# A minibinder against the helical face of a terminase small subunit

An arginine stands at one end of a largely hydrophobic site on the terminase small subunit from Gammaproteobacteria, offering a binder a positive charge, hydrogen-bond donors and a long aliphatic stem. Every structure and binding outcome described here is a computational prediction, and none comes from an experiment.

Target sequence: MAEVNRNEFARIMGYSPKWVSDLIKEGLPHQSGGGRGKPLIIETDKAIQWIIDREIKKQVGQYEKEHSAPKVGTKDGEDLLLTAAKRRKAEIEAQKAEETVMDLGDLAQFLYMVGNLFGSELDGIGARTALEVASEHEPAKCKNTIDREARRIRTSTADHLSSFVAEYLAKRSRDDQSEAIEECSAVGN

Starting minibinder, 86 residues: NHISLINLFVRMFRGPEQPVSDEEIEQVADNLVAESTIEEAEFLLGELQENLLGPFDDDMEDDDLARNSKKLVKAFEKAIEKKKKQ

Predicted starting complex, target first:
Amino acid sequence: MAEVNRNEFARIMGYSPKWVSDLIKEGLPHQSGGGRGKPLIIETDKAIQWIIDREIKKQVGQYEKEHSAPKVGTKDGEDLLLTAAKRRKAEIEAQKAEETVMDLGDLAQFLYMVGNLFGSELDGIGARTALEVASEHEPAKCKNTIDREARRIRTSTADHLSSFVAEYLAKRSRDDQSEAIEECSAVGN
Amino acid sequence: NHISLINLFVRMFRGPEQPVSDEEIEQVADNLVAESTIEEAEFLLGELQENLLGPFDDDMEDDDLARNSKKLVKAFEKAIEKKKKQ
Repeated sequence: MAEVNRNEFARIMGYSPKWVSDLIKEGLPHQSGGGRGKPLIIETDKAIQWIIDREIKKQVGQYEKEHSAPKVGTKDGEDLLLTAAKRRKAEIEAQKAEETVMDLGDLAQFLYMVGNLFGSELDGIGARTALEVASEHEPAKCKNTIDREARRIRTSTADHLSSFVAEYLAKRSRDDQSEAIEECSAVGN
Repeated sequence: NHISLINLFVRMFRGPEQPVSDEEIEQVADNLVAESTIEEAEFLLGELQENLLGPFDDDMEDDDLARNSKKLVKAFEKAIEKKKKQ
């Protein structure tokens, strides 16, 4: 169990210290250092698990905004989603030591997806910036337009990669549930 | 642990707001090569070279993504060479 301060957790995860502070405001597990706000202690195991659960909830929230089955717009609907997220967390914890590693084929497919996704977005940069750049006379402003689009492409790529991990873990969870159901059937009630 | 490689990629694509250190890049590469056979590690290196470095010219060393991508590939090459000498 590794206990680290805010700056060290940011370094380990590759986050900015400001971003870690924002996550703490959202509910990242931590131990306060006696109310003076220093030093704050983060348990890396629990914090990483919370971040994974947060990404799963983000994906579920986006899907339900458009096509949700438990979309009730009430506290009951939110309680159902919270229960599902807690169950998902418990399933991830049960699989940690055994299933934290993709097999080689899945990793190769991931790398292929990175190349295709990033390359496809880059191919479109000209079309997406052309009108703005064509009407701009200052080279510095043209550069800023192109740099903004390049940053958007990188962020979009990173978001898709994060979603891939969340979907991969969710698929493993569904497959485990299907396997458990079949085992009950095979035992023969 | 292949999920650590993917998390490293997410951070590399997000840029300076979530920086990666040379030590983290080397540690991820070392761990993956240690968990792999030499044949598996060379397969992954080839995929990294094709899919991660393919978009970048040698001239793009000023870009943080290109620089970190080259460091990752180099860390893999180094770890594989070390494993072959054992």

The arginine is target R154, and the hydrophobic surface beside it runs from F118 through L111 and L107 to L104. The starting binder covers this surface with helices 1 and 3, while helix 4 reaches R154. Each design makes one substitution in the current lead, the best design up to that point, and is compared with it.

## The hydrophobic face and its flanks

The first design makes the substitution F9→I in binder helix 1, where the phenylalanine rests against target F110 and L111. It is predicted to boost binding greatly and becomes the current lead. I9 touches only F110, and binder I3 gains a contact with target Y168. A smaller hydrophobic side chain may let the helix settle more comfortably, although the contacts alone do not explain so large an effect.

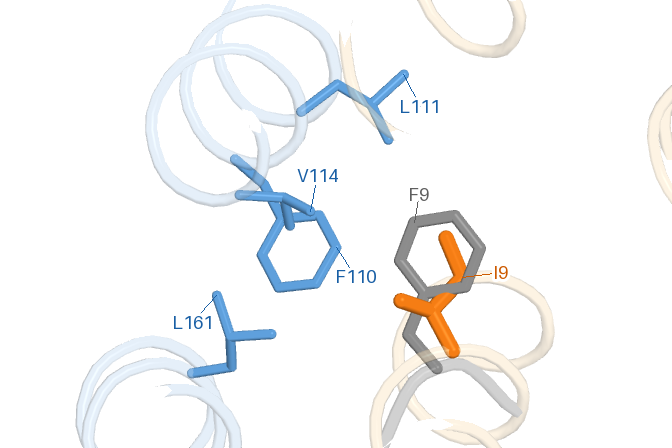
Binder F9→I near target F110, L111, V114 and L161, with the old binder laid onto the new pose, the old side chain gray, the new one orange and target residues blue. These views use one predicted model apiece and draw its polar contacts as dashes; the text goes by what most predictions agree on, which may be fewer bonds.

In helix 3, F43→M replaces a binder ring that lies against target L104 and A108. The design is about level by the score, so F43 stays. Methionine keeps only L104, and the contacts of binder I3 with target Y168 and binder I6 with target V165 disappear. None of the lost contacts appears essential.

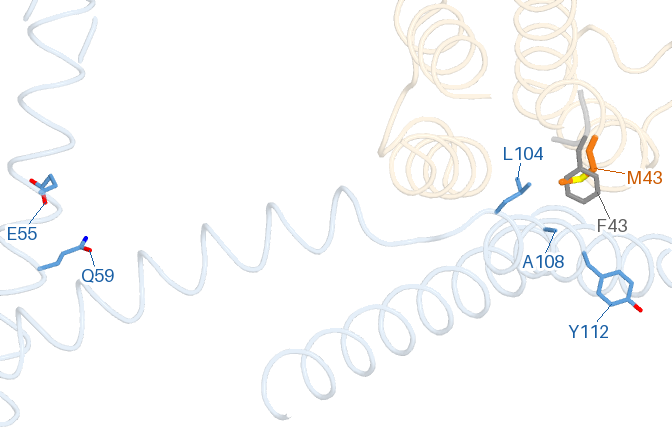
Binder F43→M with target L104, A108 and Y112 among the surrounding residues.

Binder E50, also in helix 3, has no lasting contact with the target. E50→L leaves predicted binding essentially unchanged and is not kept. Leucine finds no partner either, and binder I3 loses target Y168. A hydrophobic side chain presumably adds little where it has nothing to cover.

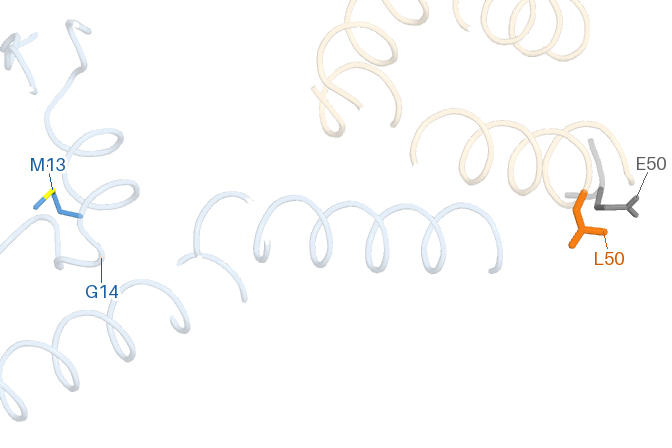
Binder E50→L with target M13 and G14.

The substitution N51→L alters the neighboring binder residue, which sits against target L111 and G115. This design is inferior by the score and is set aside. Leucine retains L111 but loses G115. Although binder E47 gains target A108, binder I9 parts from target F110, and binder F13 from target V114 and L161. The branched side chain may shift helix 3 in a way that loosens helix 1.

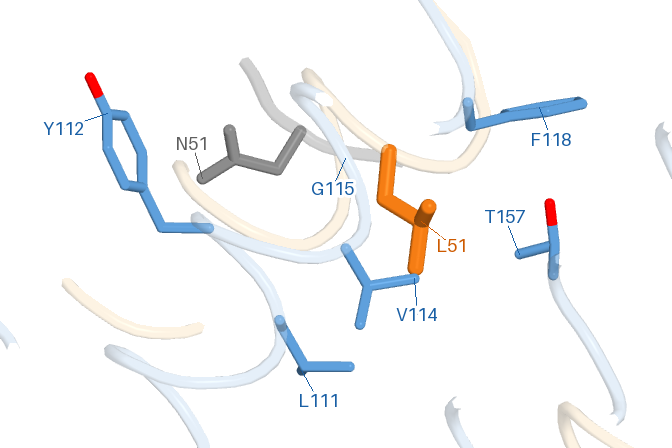
Binder N51→L beside target L111, Y112, V114 and G115.

E40→Q removes the charge from a binder helix 3 residue that leans on target L104. The prediction hardly moves, and the current lead keeps E40. Glutamine leaves L104 and only grazes target T100, suggesting that neither the charge nor the original contact contributes much.

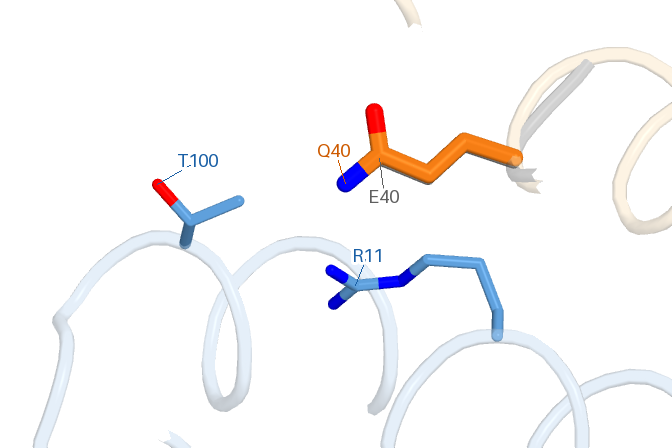
Binder E40→Q with target R11 and T100, the old binder superposed on the new pose.

## The start of helix 1 and the face of helix 3

Near the beginning of binder helix 1, I6→P replaces an isoleucine touching target L107, F110 and V165. The design is superior by the score and becomes the current lead, carrying both I9 and P6. Proline contacts target M102, L107 and F110, and binder L32 now reaches L107. Binder H2 loses target L107, binder I3 loses target Y168, and binder R14 gives up a hydrogen bond to target S162. Proline is often comfortable in the first turn of a helix, so the benefit may come from backbone preference as much as from packing.

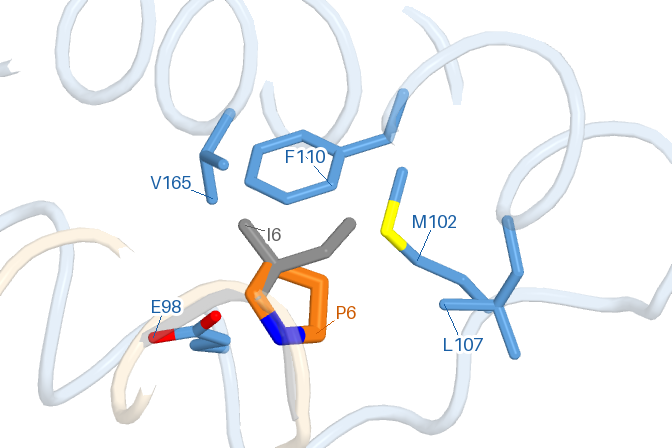
Binder I6→P among target M102, L107, F110 and V165, the old binder superposed on the new pose.

N51→F puts an aromatic ring where the binder's asparagine meets target L111 and G115. Predicted binding is about the same, and N51 remains. Phenylalanine holds both contacts and adds target Y112. Since leucine loses G115 and fares worse, a shape that preserves this contact may matter more here than polarity.

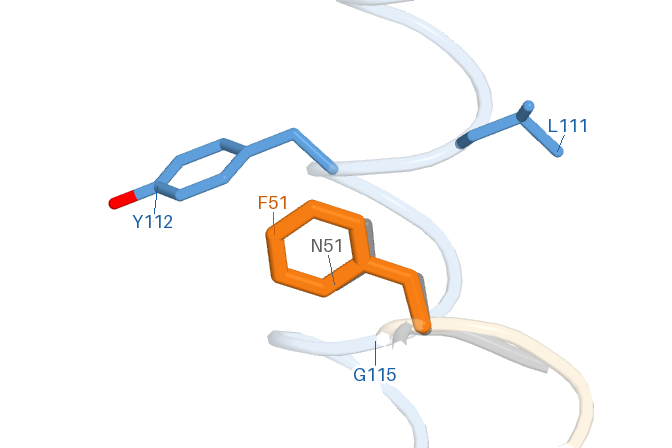
Binder N51→F against target L111, Y112 and G115.

Binder N7 in helix 1 touches target E98, and N7→S shortens it. The score shows no real difference, so the substitution is dropped. Serine makes no persistent target contact, which suggests that this link to E98 is dispensable.

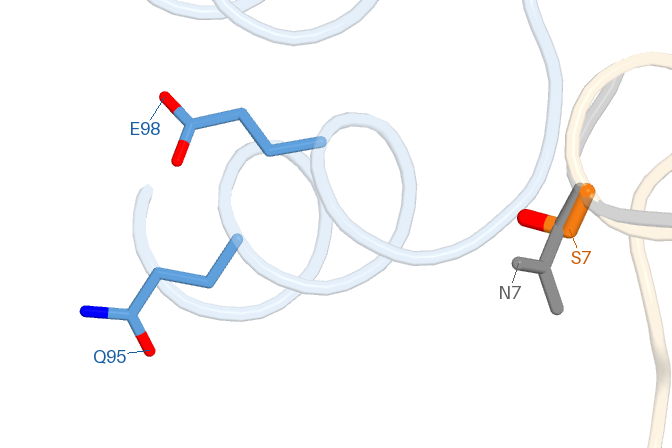
Binder N7→S near target Q95 and E98.

With P6→D, a charged residue replaces the binder proline nestled against target M102, L107 and F110. The design is comparable to the current lead by the score, and P6 is retained. Aspartate forms a salt bridge with target R11 and touches F110 and V165, while binder R14 regains its hydrogen bond to target S162. These polar interactions may offset the lost packing. Aspartate also suits the first turn of a helix, a preference it shares with proline.

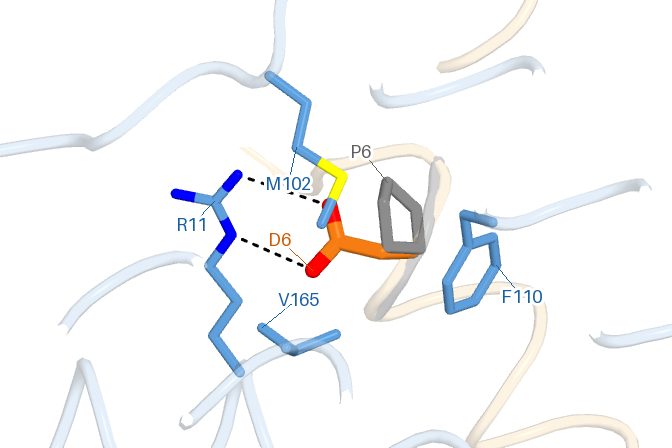
Binder P6→D with target R11, M102, F110 and V165, the old binder superposed on the new pose.

F43→M returns, now in the lead containing P6, where the binder's ring still meets target L104 and A108. It is again predicted neither to boost nor to diminish binding appreciably, and is not adopted. This time methionine has no stable target contact, and binder L44 loses target L107. This end of helix 3 seems to tolerate looser packing.

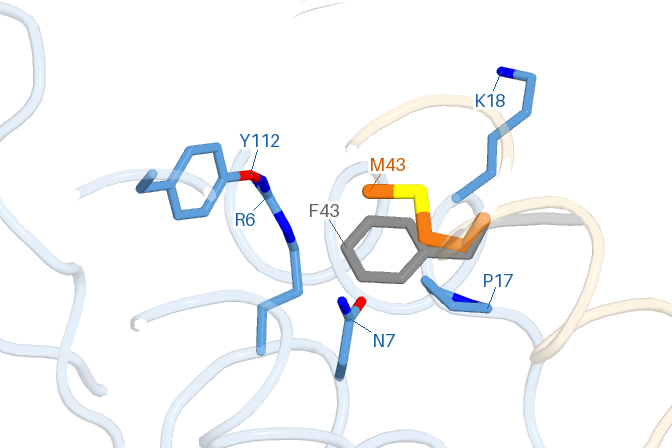
Binder F43→M with target R6, N7, P17, K18 and Y112, the old binder superposed on the new pose.

In the loop before helix 1, S4→L replaces a binder serine lying against target E98. The result is a near tie by the score, leaving S4 in place. Leucine does not engage the target consistently, but binder I3 picks up target M102 and L169. The loop may simply trade one modest interaction for another.

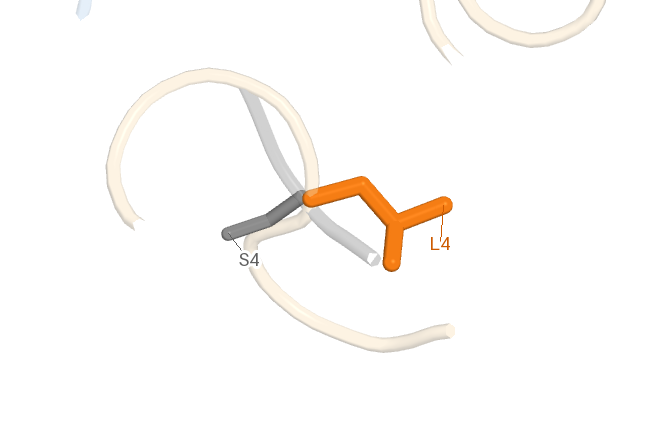
Binder S4→L, the old binder superposed on the new pose, with no target residue near enough to draw.

## The patch around target F118 and R154, and the binder's N terminus

At the end of helix 3, binder P55 touches only target F118. P55→F is predicted to boost binding, and it joins I9 and P6 in the current lead. The new ring spreads across target G115, F118, G119 and L122, although binder F13 loses target L161. Glycines have no side chain and leave a shallow hollow on a helix surface, which the flat ring probably fills better than proline can.

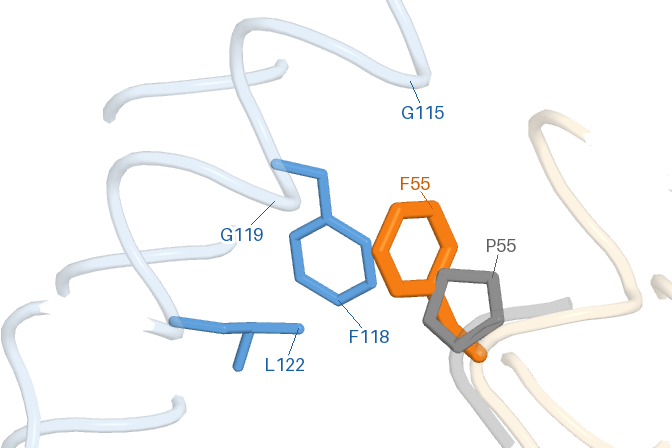
Binder P55→F with target G115, F118, G119 and L122, the old binder superposed on the new pose.

N1→D adds an acidic side chain at the binder's first residue, which has no regular partner on the target. The effect on the score is negligible, and N1 stays. Aspartate is equally unengaged, as might be expected at a free chain end.

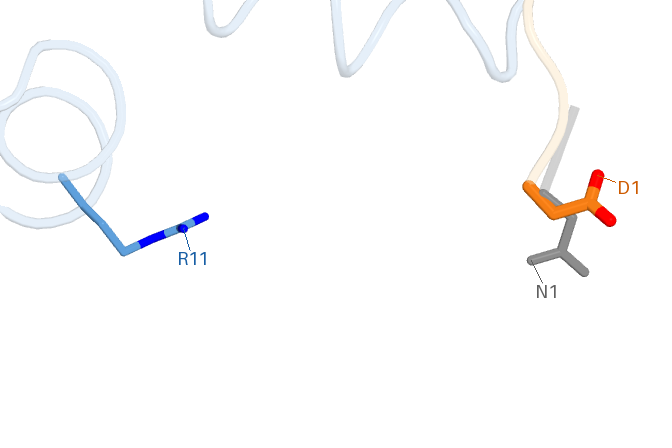
Binder N1→D with target R11.

The substitution F13→D changes a binder helix 1 residue that contacts target V114, F118, R154, T157 and A158, and whose backbone hydrogen-bonds to R154. It is predicted to diminish binding sharply and is discarded. The variant cannot be placed reliably on the target, so its contacts are unknown. The likely cause is the loss of a large hydrophobic anchor, together with the cost of putting a charge in a mostly nonpolar pocket.

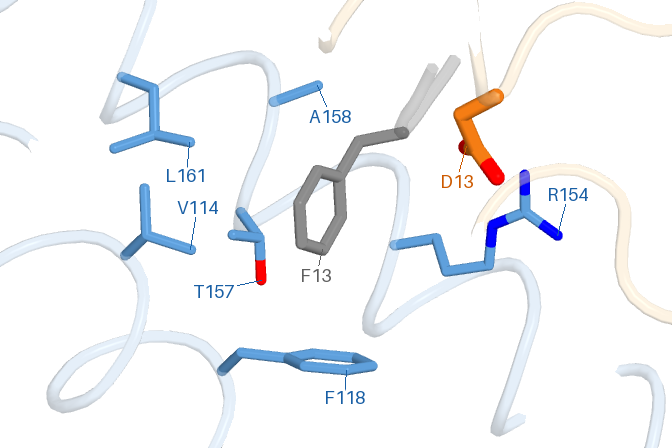
Binder F13→D among target V114, F118, R154, T157 and A158, the variant laid onto the earlier design's pose.

Next to it, binder R14 lies against target A158 and forms a salt bridge with D159. The R14→W design is roughly equivalent by the score and does not displace the current lead. Tryptophan touches target T155, A158 and S162 and donates a hydrogen bond to D159. Broader packing may compensate for the missing salt bridge.

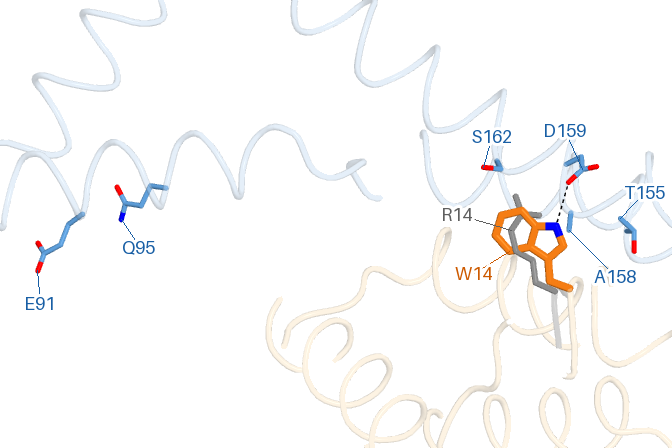
Binder R14→W near target T155, A158, D159 and S162.

R14→Y replaces the same binder arginine, with its contacts to target A158 and D159. Predicted binding again holds steady, and R14 is kept. Tyrosine rests on A158 and hydrogen-bonds to D159. All three residues combine nonpolar surface with a hydrogen-bond donor, which may be all this position needs.

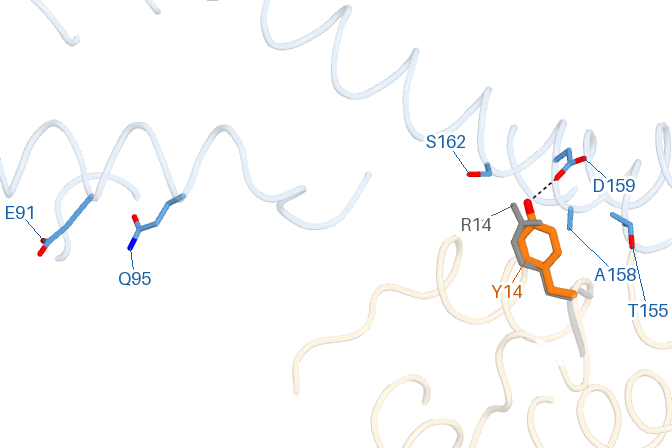
Binder R14→Y near target T155, A158, D159 and S162.

## The edge near target L104 and E98

Binder L44 in helix 3 contacts target L104 and L107, and L44→I moves its branch point closer to the backbone. The two designs are much alike by the score, so leucine stays. Isoleucine reaches the same target residues, suggesting that either aliphatic shape serves.

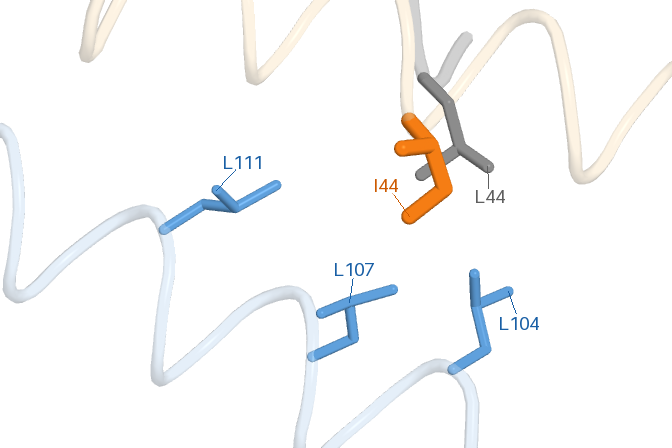
Binder L44→I beside target L104, L107 and L111.

N7→R lengthens a binder helix 1 residue that, in the current lead, only brushes target E98 and V165. No appreciable change in binding is predicted, and the substitution is not carried forward. Arginine makes only glancing contact with target I12 and Q95. It forms no salt bridge with E98, so the position probably lies too far out on the rim to matter much.

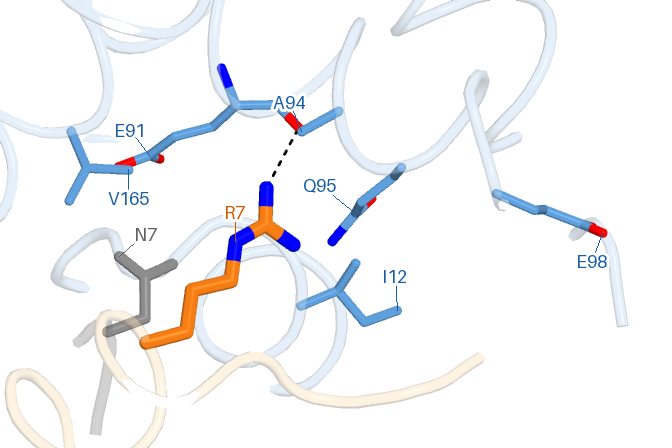
Binder N7→R with target I12, Q95, E98 and V165.

## The interface as a whole

The best design overall combines F9→I, I6→P and P55→F. It is far superior to the starting design by the score, and its interface is predicted with confidence.

Best design: NHISLPNLIVRMFRGPEQPVSDEEIEQVADNLVAESTIEEAEFLLGELQENLLGFFDDDMEDDDLARNSKKLVKAFEKAIEKKKKQ

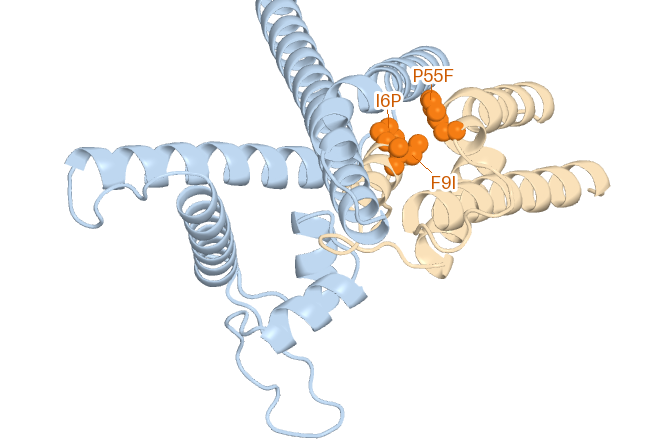
The whole final complex, with the target pale blue, the binder pale orange and the side chains that differ from the start as orange spheres.

The predictions favor a binder with aromatic anchors around target F118. Binder F13 fills the pocket lined by target V114, F118, R154, T157 and A158, and binder F55 covers target G115 and G119 as far as L122. Target R154 receives salt bridges from binder D63 and D64 and hydrogen-bonds to the backbone of binder M12 and F13, although no design isolates these interactions.

Along binder helix 1, the predictions favor isoleucine over phenylalanine at position 9, against target F110, and a residue suited to a first helical turn, proline or aspartate, at position 6. Position 14 accepts arginine, tryptophan or tyrosine, each of which reaches target D159. In helix 3, position 44 accepts leucine or isoleucine, and position 51 accepts asparagine or phenylalanine, both of which stay in touch with target G115.

The substitutions tried at binder positions 1, 4, 7, 40, 43 and 50 make little predicted difference. The choices to avoid, according to the predictions, are leucine at position 51, a bulky phenylalanine at position 9 and an aspartate in place of the ring at position 13.